The target is the catalytic chain of chloroplast ferredoxin-thioredoxin reductase, from a flowering plant of the Pentapetalae. Its binding site combines an extended stretch of chain, open to strand pairing, with a neighbouring helical surface of hydrophobic and positively charged residues.

Target sequence: MNWSCSTATTCGISSSSSCFSCPPKTPSFRSVIRASKVEPSDKSVEIMRKFSEQYARKSGTYFCVDKGVTSVVIKGLADHKDSLGAPLCPCRHYDDKAAEAGQGFWNCPCVPMRERKECHCMLFLTPDNDFAGKDQTISLEEIRETTANM

Starting design, an 85-residue minibinder: SLRAREIARRMALRRLRELYKDKPVEFRVRVDMEMYGDFQINVEIEVEIWYQKLDDEEGFRRIERETYELAVKLQDEIREYLLNN

Predicted starting complex, target first:
């Protein structure tokens, strides 16, 4: 991907490349603005948090009345994403997690959830479930707060 | 996924060029995306700017703030567009 230098407007084409534009030839104030303020240690949690919000909306489901449940499950998905390369359901026992993550049946959203709205973690609850809350959102700060002593 | 990244970059470039129209700013944008099937899209935008009017530090800080606000909005807009199309 190539970057261009100009006095008017410079843009580059790079989605994951380390290619940088050439420096401006005139003195300038310089800044790098990152729209996301999530620290690297929280990146997988943030990814799974956003996924959970998106999927709750898509599937018409809600998070648990107890946001502690929601938080623990999201952290578990993030941990599995980091350790297994896939968000294997954290609420089940597996003889071989790597094999299950490779097959994908229990990778969130698992087959039972996609086909029957059956979430064994109580992450995605149908409105008629007694434990379904009214929220389809959860902030990174809520997750940090509810899981700080775990 | 290559097509989604191209769409995202075009959306970002169009909006950033308009923001900087007739201003002494050069910029570079990077759009990083992480996708998991059709269930999840994560969009992260990074904008590097060079503000060339050195006697106007307040203008530079205003551009920084405006760039940040637009980039945050763009991340959400791109995500919603791609999830719905």

The binder's second strand pairs with target Phe29 through Ala35, and its second helix lies against the same stretch. All structures and binding effects here are computed rather than measured, and may be mistaken. Each candidate makes changes to the reference, meaning the best binder so far.

Problem. Suppose asparagine 42 to aspartate, leucine 54 to proline and leucine 83 to glutamate were present. Would this be a poorer predicted binder?

Solution. No, about as good as before, so the reference stays. Binder position 42 trades packing on target Ile47 for a salt bridge to target Lys43. The proline only grazes target Ser28 and Phe29, where leucine packs, and position 83 leaves target Gln54. The pose shifts, and gains may offset losses.

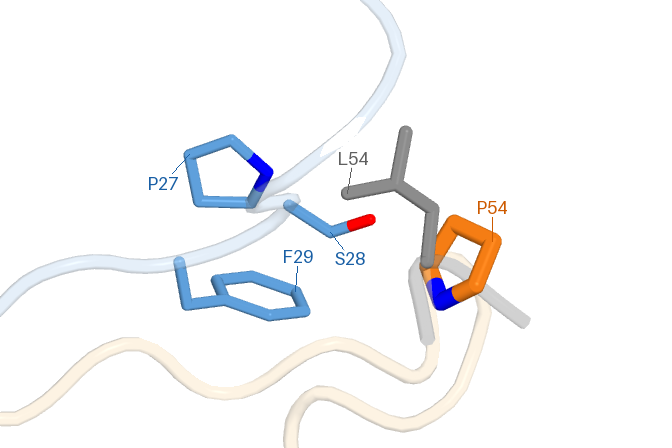
Leucine 54 to proline beside target Pro27, Ser28 and Phe29, with the old side chain gray, the new one orange and target residues blue. Each close-up shows one of several predicted models, with close polar atoms joined by dashes; the description keeps to bonds found in a majority of the models.

Problem. If the candidate with tyrosine 36 to isoleucine, phenylalanine 39 to tyrosine and glutamate 64 to isoleucine were made, would it lose grip on the target?

Solution. Yes, its predicted grip loosens. In the reference, binder Tyr36 rests on target Pro87, and binder Phe39 on target Pro109 and Arg114. Binder Glu64 hydrogen-bonds to target Ser31, which an isoleucine side chain cannot do. The candidate cannot be placed reliably, so the cause stays open.

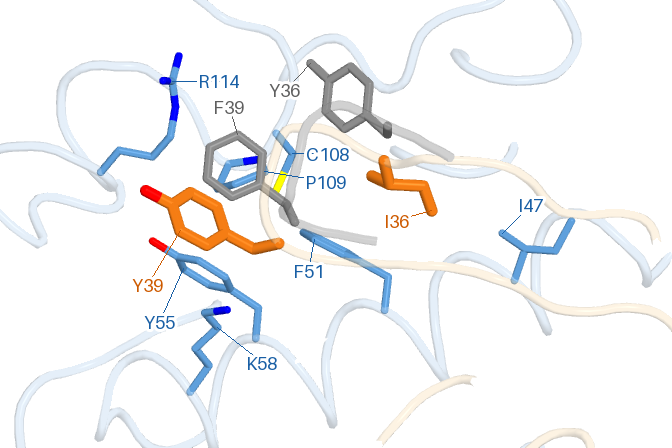
Phenylalanine 39 to tyrosine and tyrosine 36 to isoleucine, with target Phe51, Pro109 and Arg114.

Problem. Would you expect glutamate 48 to leucine and glutamate 64 to aspartate to loosen the binder's hold?

Solution. Yes, the modelled hold loosens. Leucine cannot keep position 48's salt bridge to target Arg30, and the shorter aspartate may fall short of target Ser31. Both explanations are inferences, since the new arrangement is uncertain.

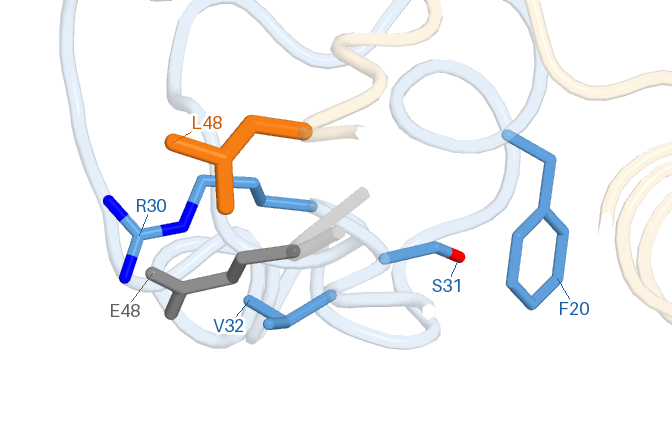
Glutamate 48 to leucine, with target Arg30, Ser31 and Val32.

Problem. Suppose tryptophan 50 to tyrosine and alanine 71 to methionine were present. Would the candidate be a poorer binder?

Solution. Yes, a poorer one is predicted. Binder Trp50 lies against target Ser28 and Arg30, while binder Ala71 just brushes target Ala35. A smaller ring might cover less and methionine might crowd the helix, but no dependable pose settles this.

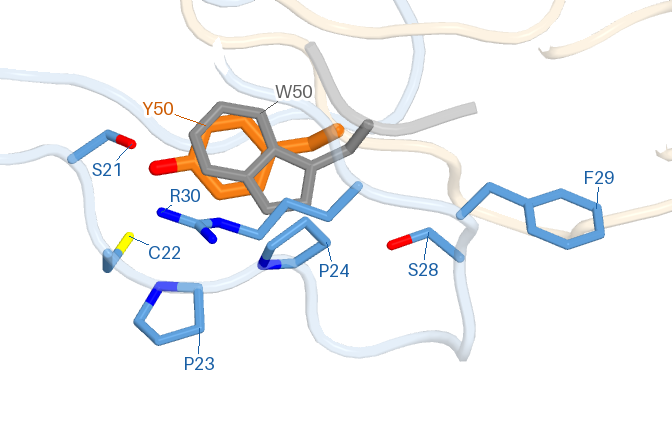
Tryptophan 50 to tyrosine, overlaid on the reference pose, with target Ser28, Phe29 and Arg30.

Problem. If aspartate 32 to glycine and phenylalanine 60 to tyrosine were introduced, would the binder lose grip?

Solution. Yes, its computed grip loosens, and its placement is unclear. Binder Asp32 has no lasting target contact, but flexible glycine could weaken the first strand. Tyrosine adds a hydroxyl where binder Phe60 meets target Phe29, Arg30 and Ser31. Either change could be responsible.

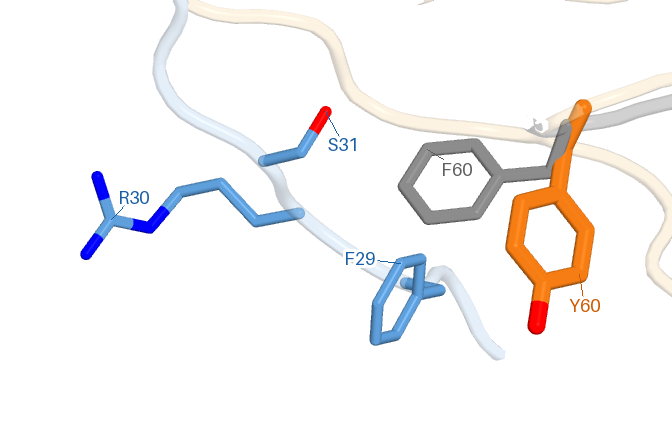
Phenylalanine 60 to tyrosine, with target Phe29, Arg30 and Ser31.

Problem. Would you expect valine 25 to serine, phenylalanine 27 to serine and isoleucine 49 to threonine to loosen the hold?

Solution. Yes, the predicted hold loosens, with no trustworthy pose. Binder Ile49 pairs with the backbone of target Ser31 and packs against target Ile33, and threonine offers less hydrophobic surface. The other two positions lack steady target contacts, though serines there might undermine the fold.

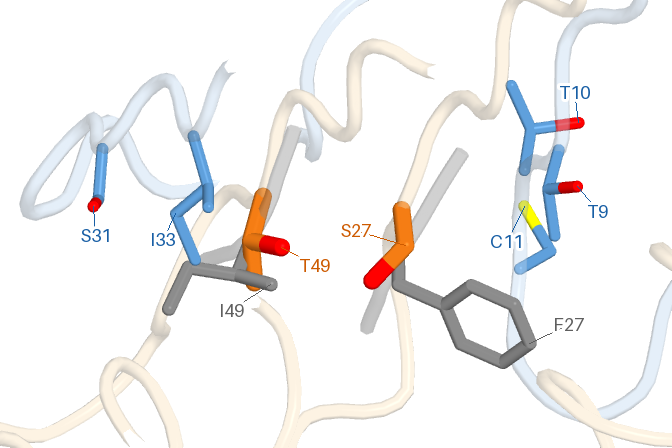
Isoleucine 49 to threonine and phenylalanine 27 to serine, with target Cys11, Ser31 and Ile33.

Problem. Suppose arginine 9 to glutamate and glutamine 40 to phenylalanine were present. Would this become a poorer binder?

Solution. No, a far better one is predicted, and it becomes the reference. Binder Gln40 touches only target Phe51, whereas phenylalanine reaches target Ile47, Lys50, Phe51 and Gln54. A nonpolar ring plausibly suits this largely hydrophobic helix face. The pose shifts, bringing binder Tyr36 onto target Phe51 and binder Phe39 onto target Gln54 and Lys58. Position 9 has no steady contact either way, so the ring is the likelier cause, though it is not tested alone.

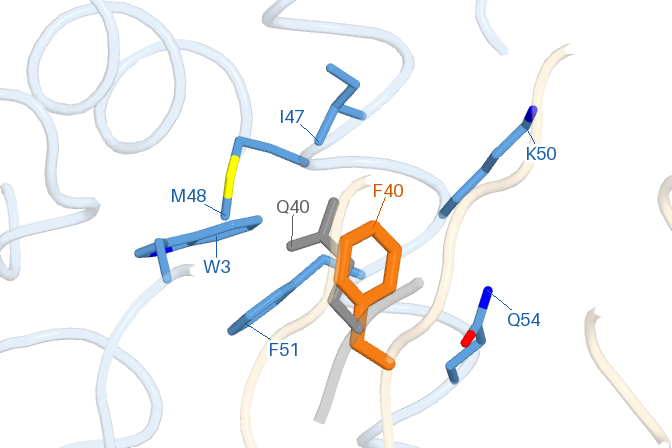
Glutamine 40 to phenylalanine, with target Ile47, Lys50, Phe51 and Gln54.

Problem. If the candidate with phenylalanine 40 to methionine, valine 72 to tyrosine and glutamine 75 to glutamate were made, would it lose grip?

Solution. Yes, its modelled grip loosens. In a shifted pose, methionine touches target Met48 and Phe51 but gives up the ring's other partners, and tyrosine only skims target Ala35, where valine packs. Binder Glu75 gains a hydrogen bond to target Ser36 and a salt bridge to target Lys50, apparently too little compensation.

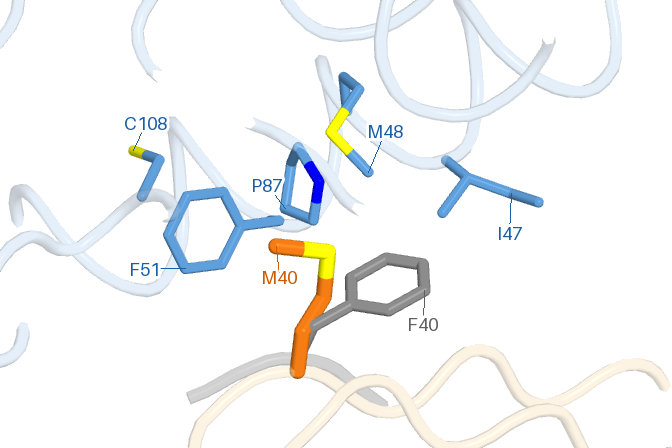
Phenylalanine 40 to methionine, the old binder overlaid on the new pose, with target Ile47, Met48 and Phe51.

Problem. Would you expect glutamate 26 to arginine and glutamate 44 to leucine to loosen the hold?

Solution. Yes, the predicted hold loosens greatly. Position 26 goes from grazing target Ser14 to lying against target Phe20 and Pro24. Leucine, however, forfeits binder Glu44's salt bridge with target Lys43 and its contact with target Ser36. Losing that charge pair is a plausible cause.

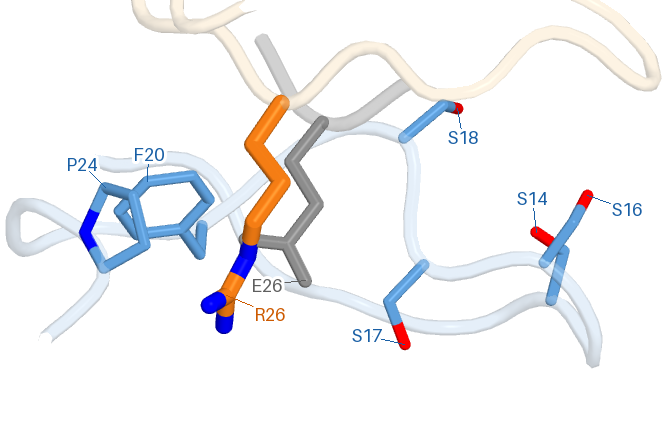
Glutamate 26 to arginine, with target Ser14, Phe20 and Pro24.

Problem. Suppose arginine 5 to leucine, aspartate 32 to glutamate and arginine 79 to glutamate were present. Would the binder be poorer?

Solution. No, it is predicted to be better, and all three changes carry forward. Leucine in the first helix settles against target Cys5, Ser6 and Thr7, where arginine scarcely reaches Ser6. The longer binder Glu32 also meets target Ser6, while position 79 swaps a faint contact with target Gln54 for one with Lys50. Closer packing on the target's N-terminal strand may explain the gain.

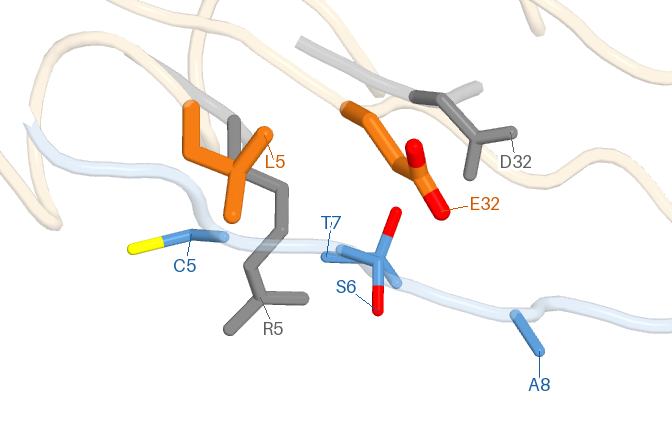
Arginine 5 to leucine and aspartate 32 to glutamate, with target Cys5 through Ala8.

Problem. If leucine 5 to valine and phenylalanine 40 to tyrosine were introduced, would the binder lose grip?

Solution. Yes, its computed grip loosens sharply. Valine touches target Ser6 and Ala8 but loses Cys5 and Thr7. Tyrosine keeps the ring's partners and adds target Trp3, yet neighbouring binder Phe39 leaves target Gln54 and Lys58. The hydroxyl may be awkward here, or valine may suit the helix poorly.

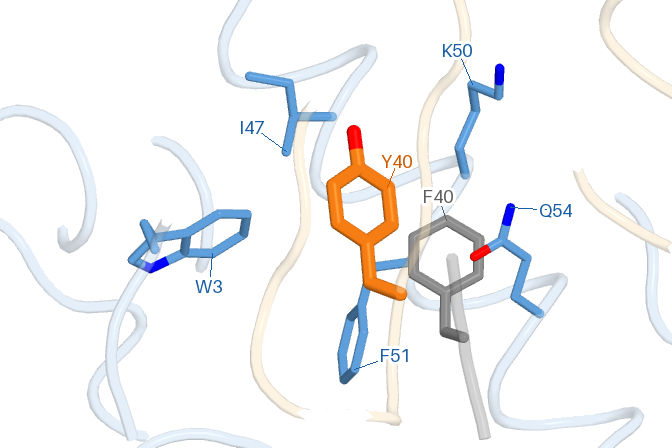
Phenylalanine 40 to tyrosine, with target Trp3, Ile47, Lys50 and Phe51.

Problem. Would you expect phenylalanine 40 to tryptophan and glutamate 44 to tyrosine to loosen the hold?

Solution. Yes, the modelled hold is far looser. Tryptophan keeps target Ile47 and Phe51 but loses Lys50, and the pose moves. Tyrosine drops the salt bridge to target Lys43 and finds no steady partner. Extra bulk and lost charge may both contribute.

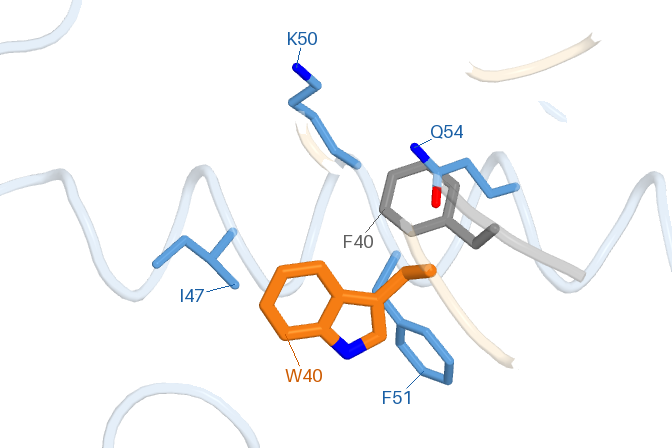
Phenylalanine 40 to tryptophan, with target Ile47, Lys50 and Phe51.

Problem. Suppose glutamate 44 to aspartate and phenylalanine 60 to asparagine were present. Would this be a poorer binder?

Solution. No, it is predicted to be about as good, and the reference stands. Aspartate preserves the bridge to target Lys43, suggesting that charge matters more than length. Asparagine abandons the packing on target Phe29, Arg30 and Ser31, so binder Phe60 appears dispensable here.

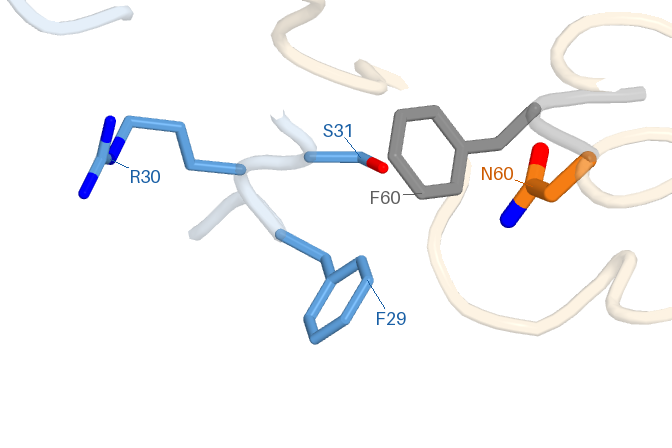
Phenylalanine 60 to asparagine, with target Phe29, Arg30 and Ser31.

Problem. If the candidate with tryptophan 50 to tyrosine, phenylalanine 60 to glutamine and glutamine 75 to lysine were made, would it lose grip?

Solution. Yes, its predicted grip loosens. Tyrosine retains target Arg30 and adds Pro27, while binder Gln60 keeps only target Phe29. Lysine replaces a hydrogen bond to the backbone of target Ala35 with a positive charge near target Lys50, so repulsion may contribute.

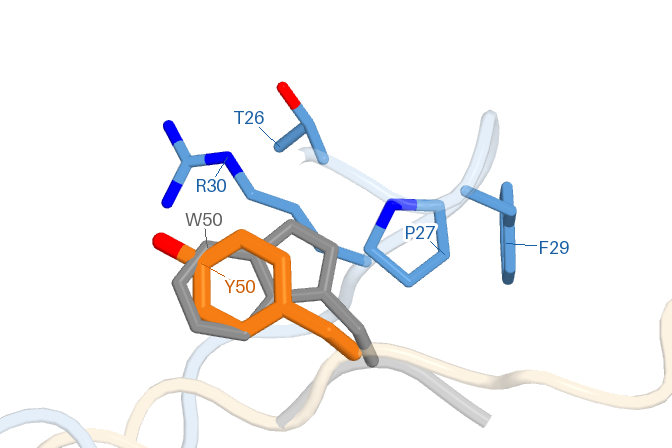
Tryptophan 50 to tyrosine, the old binder overlaid on the new pose, with target Pro27 and Arg30.

Problem. Would you expect valine 47 to tyrosine, isoleucine 49 to tryptophan and threonine 67 to valine to loosen the hold?

Solution. Yes, the computed hold is much weaker. Binder Val47 and Ile49 pair with the backbones of target Ile33 and Ser31, and binder Thr67 leans on that isoleucine. Large rings might disrupt the pairing, but no credible pose confirms this, and position 67 could matter as much.

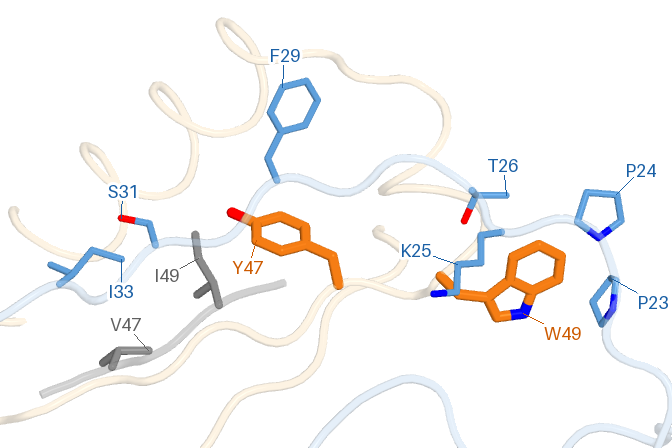
Isoleucine 49 to tryptophan and valine 47 to tyrosine, overlaid on the reference pose, with target Ser31 and Ile33.

Problem. Suppose serine 1 to aspartate and threonine 67 to valine were present. Would the binder be poorer?

Solution. Yes, far poorer in the prediction. Position 1 has no steady target contact before or after. Valine loses threonine's contact with target Ile33, and the binder shifts. These similarly sized residues differ by a hydroxyl, which may matter, but the contacts do not explain so large a drop.

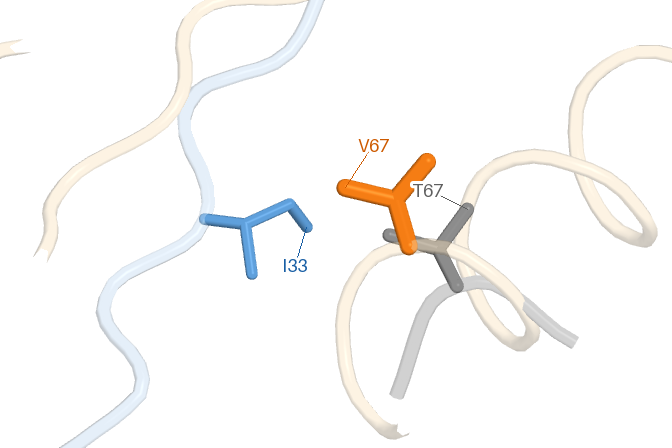
Threonine 67 to valine, with target Ile33.

Problem. If tyrosine 36 to isoleucine, glutamine 52 to valine and threonine 67 to methionine were introduced, would the binder lose grip?

Solution. Yes, its modelled grip loosens. Isoleucine keeps target Phe51 and trades Asn2 for Lys81 and Pro87. Valine, in a loop, replaces faint contacts with packing on target Pro24, while methionine hardly meets target Ile33. The shifted pose also breaks binder Asp38's salt bridge to target Lys58, and these losses may outweigh the gains.

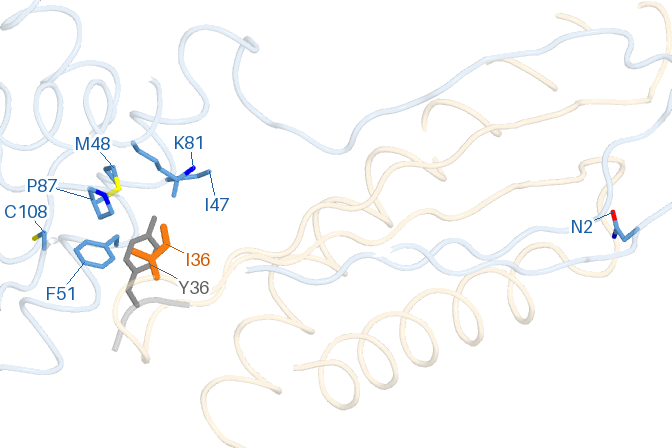
Tyrosine 36 to isoleucine, with target Asn2, Phe51, Lys81 and Pro87.

Problem. Would you expect glutamate 9 to serine, arginine 17 to valine and arginine 30 to leucine to loosen the hold?

Solution. Yes, the predicted hold loosens. In this reference, binder Glu9 packs along target Thr7 and Thr9 and hydrogen-bonds to the latter, which serine seems too short to do. Valine loses a faint touch on target Cys11, and position 30 moves from target Ala8 to Thr7.

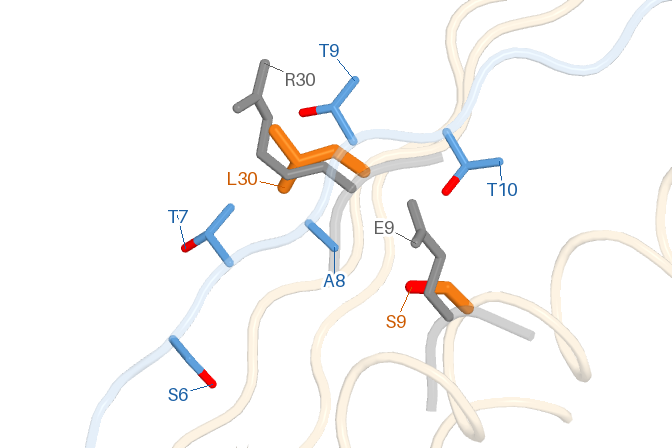
Arginine 30 to leucine and glutamate 9 to serine, with target Ser6 through Thr10.

The best design overall, predicted to bind far better than the start, carries arginine 5 to leucine, arginine 9 to glutamate, aspartate 32 to glutamate, glutamine 40 to phenylalanine and arginine 79 to glutamate.

Final sequence: SLRALEIAERMALRRLRELYKDKPVEFRVRVEMEMYGDFFINVEIEVEIWYQKLDDEEGFRRIERETYELAVKLQDEIEEYLLNN

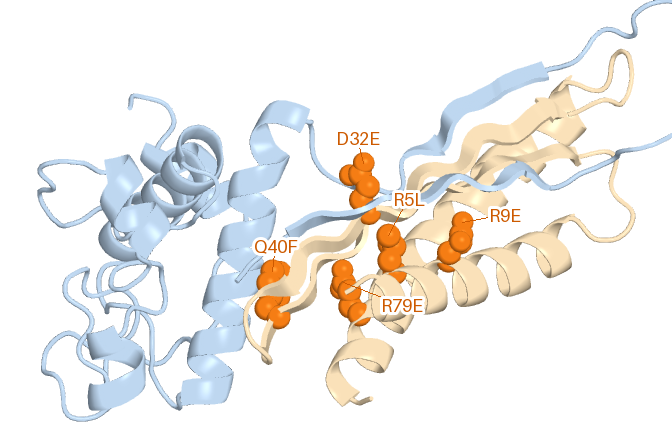
The final complex, with the target pale blue, the binder pale orange and side chains that differ from the start as orange spheres.

The predictions favor backbone pairing along two target strands. The binder's first strand follows target Cys5 to Cys11, supported by binder Leu5, Glu9 and Glu32. Its second follows target Phe29 to Ala35, with branched binder Val47 and Ile49, and binder Thr67 alongside. Against the helix face around target Phe51, they favor aromatic residues at binder positions 36, 39 and 40, with phenylalanine at 40. Acidic side chains at binder positions 34, 38, 44, 46 and 48 meet target Lys81, Lys58, Lys43, Arg34 and Arg30, respectively.

Because changes come in groups, the warnings are tentative. The predictions disfavor removing the charge at binder position 44 or 48, putting methionine, tyrosine or tryptophan at 40, shortening 5 or 9, replacing threonine 67, adding large rings at 47 and 49, and placing a positive charge at 75.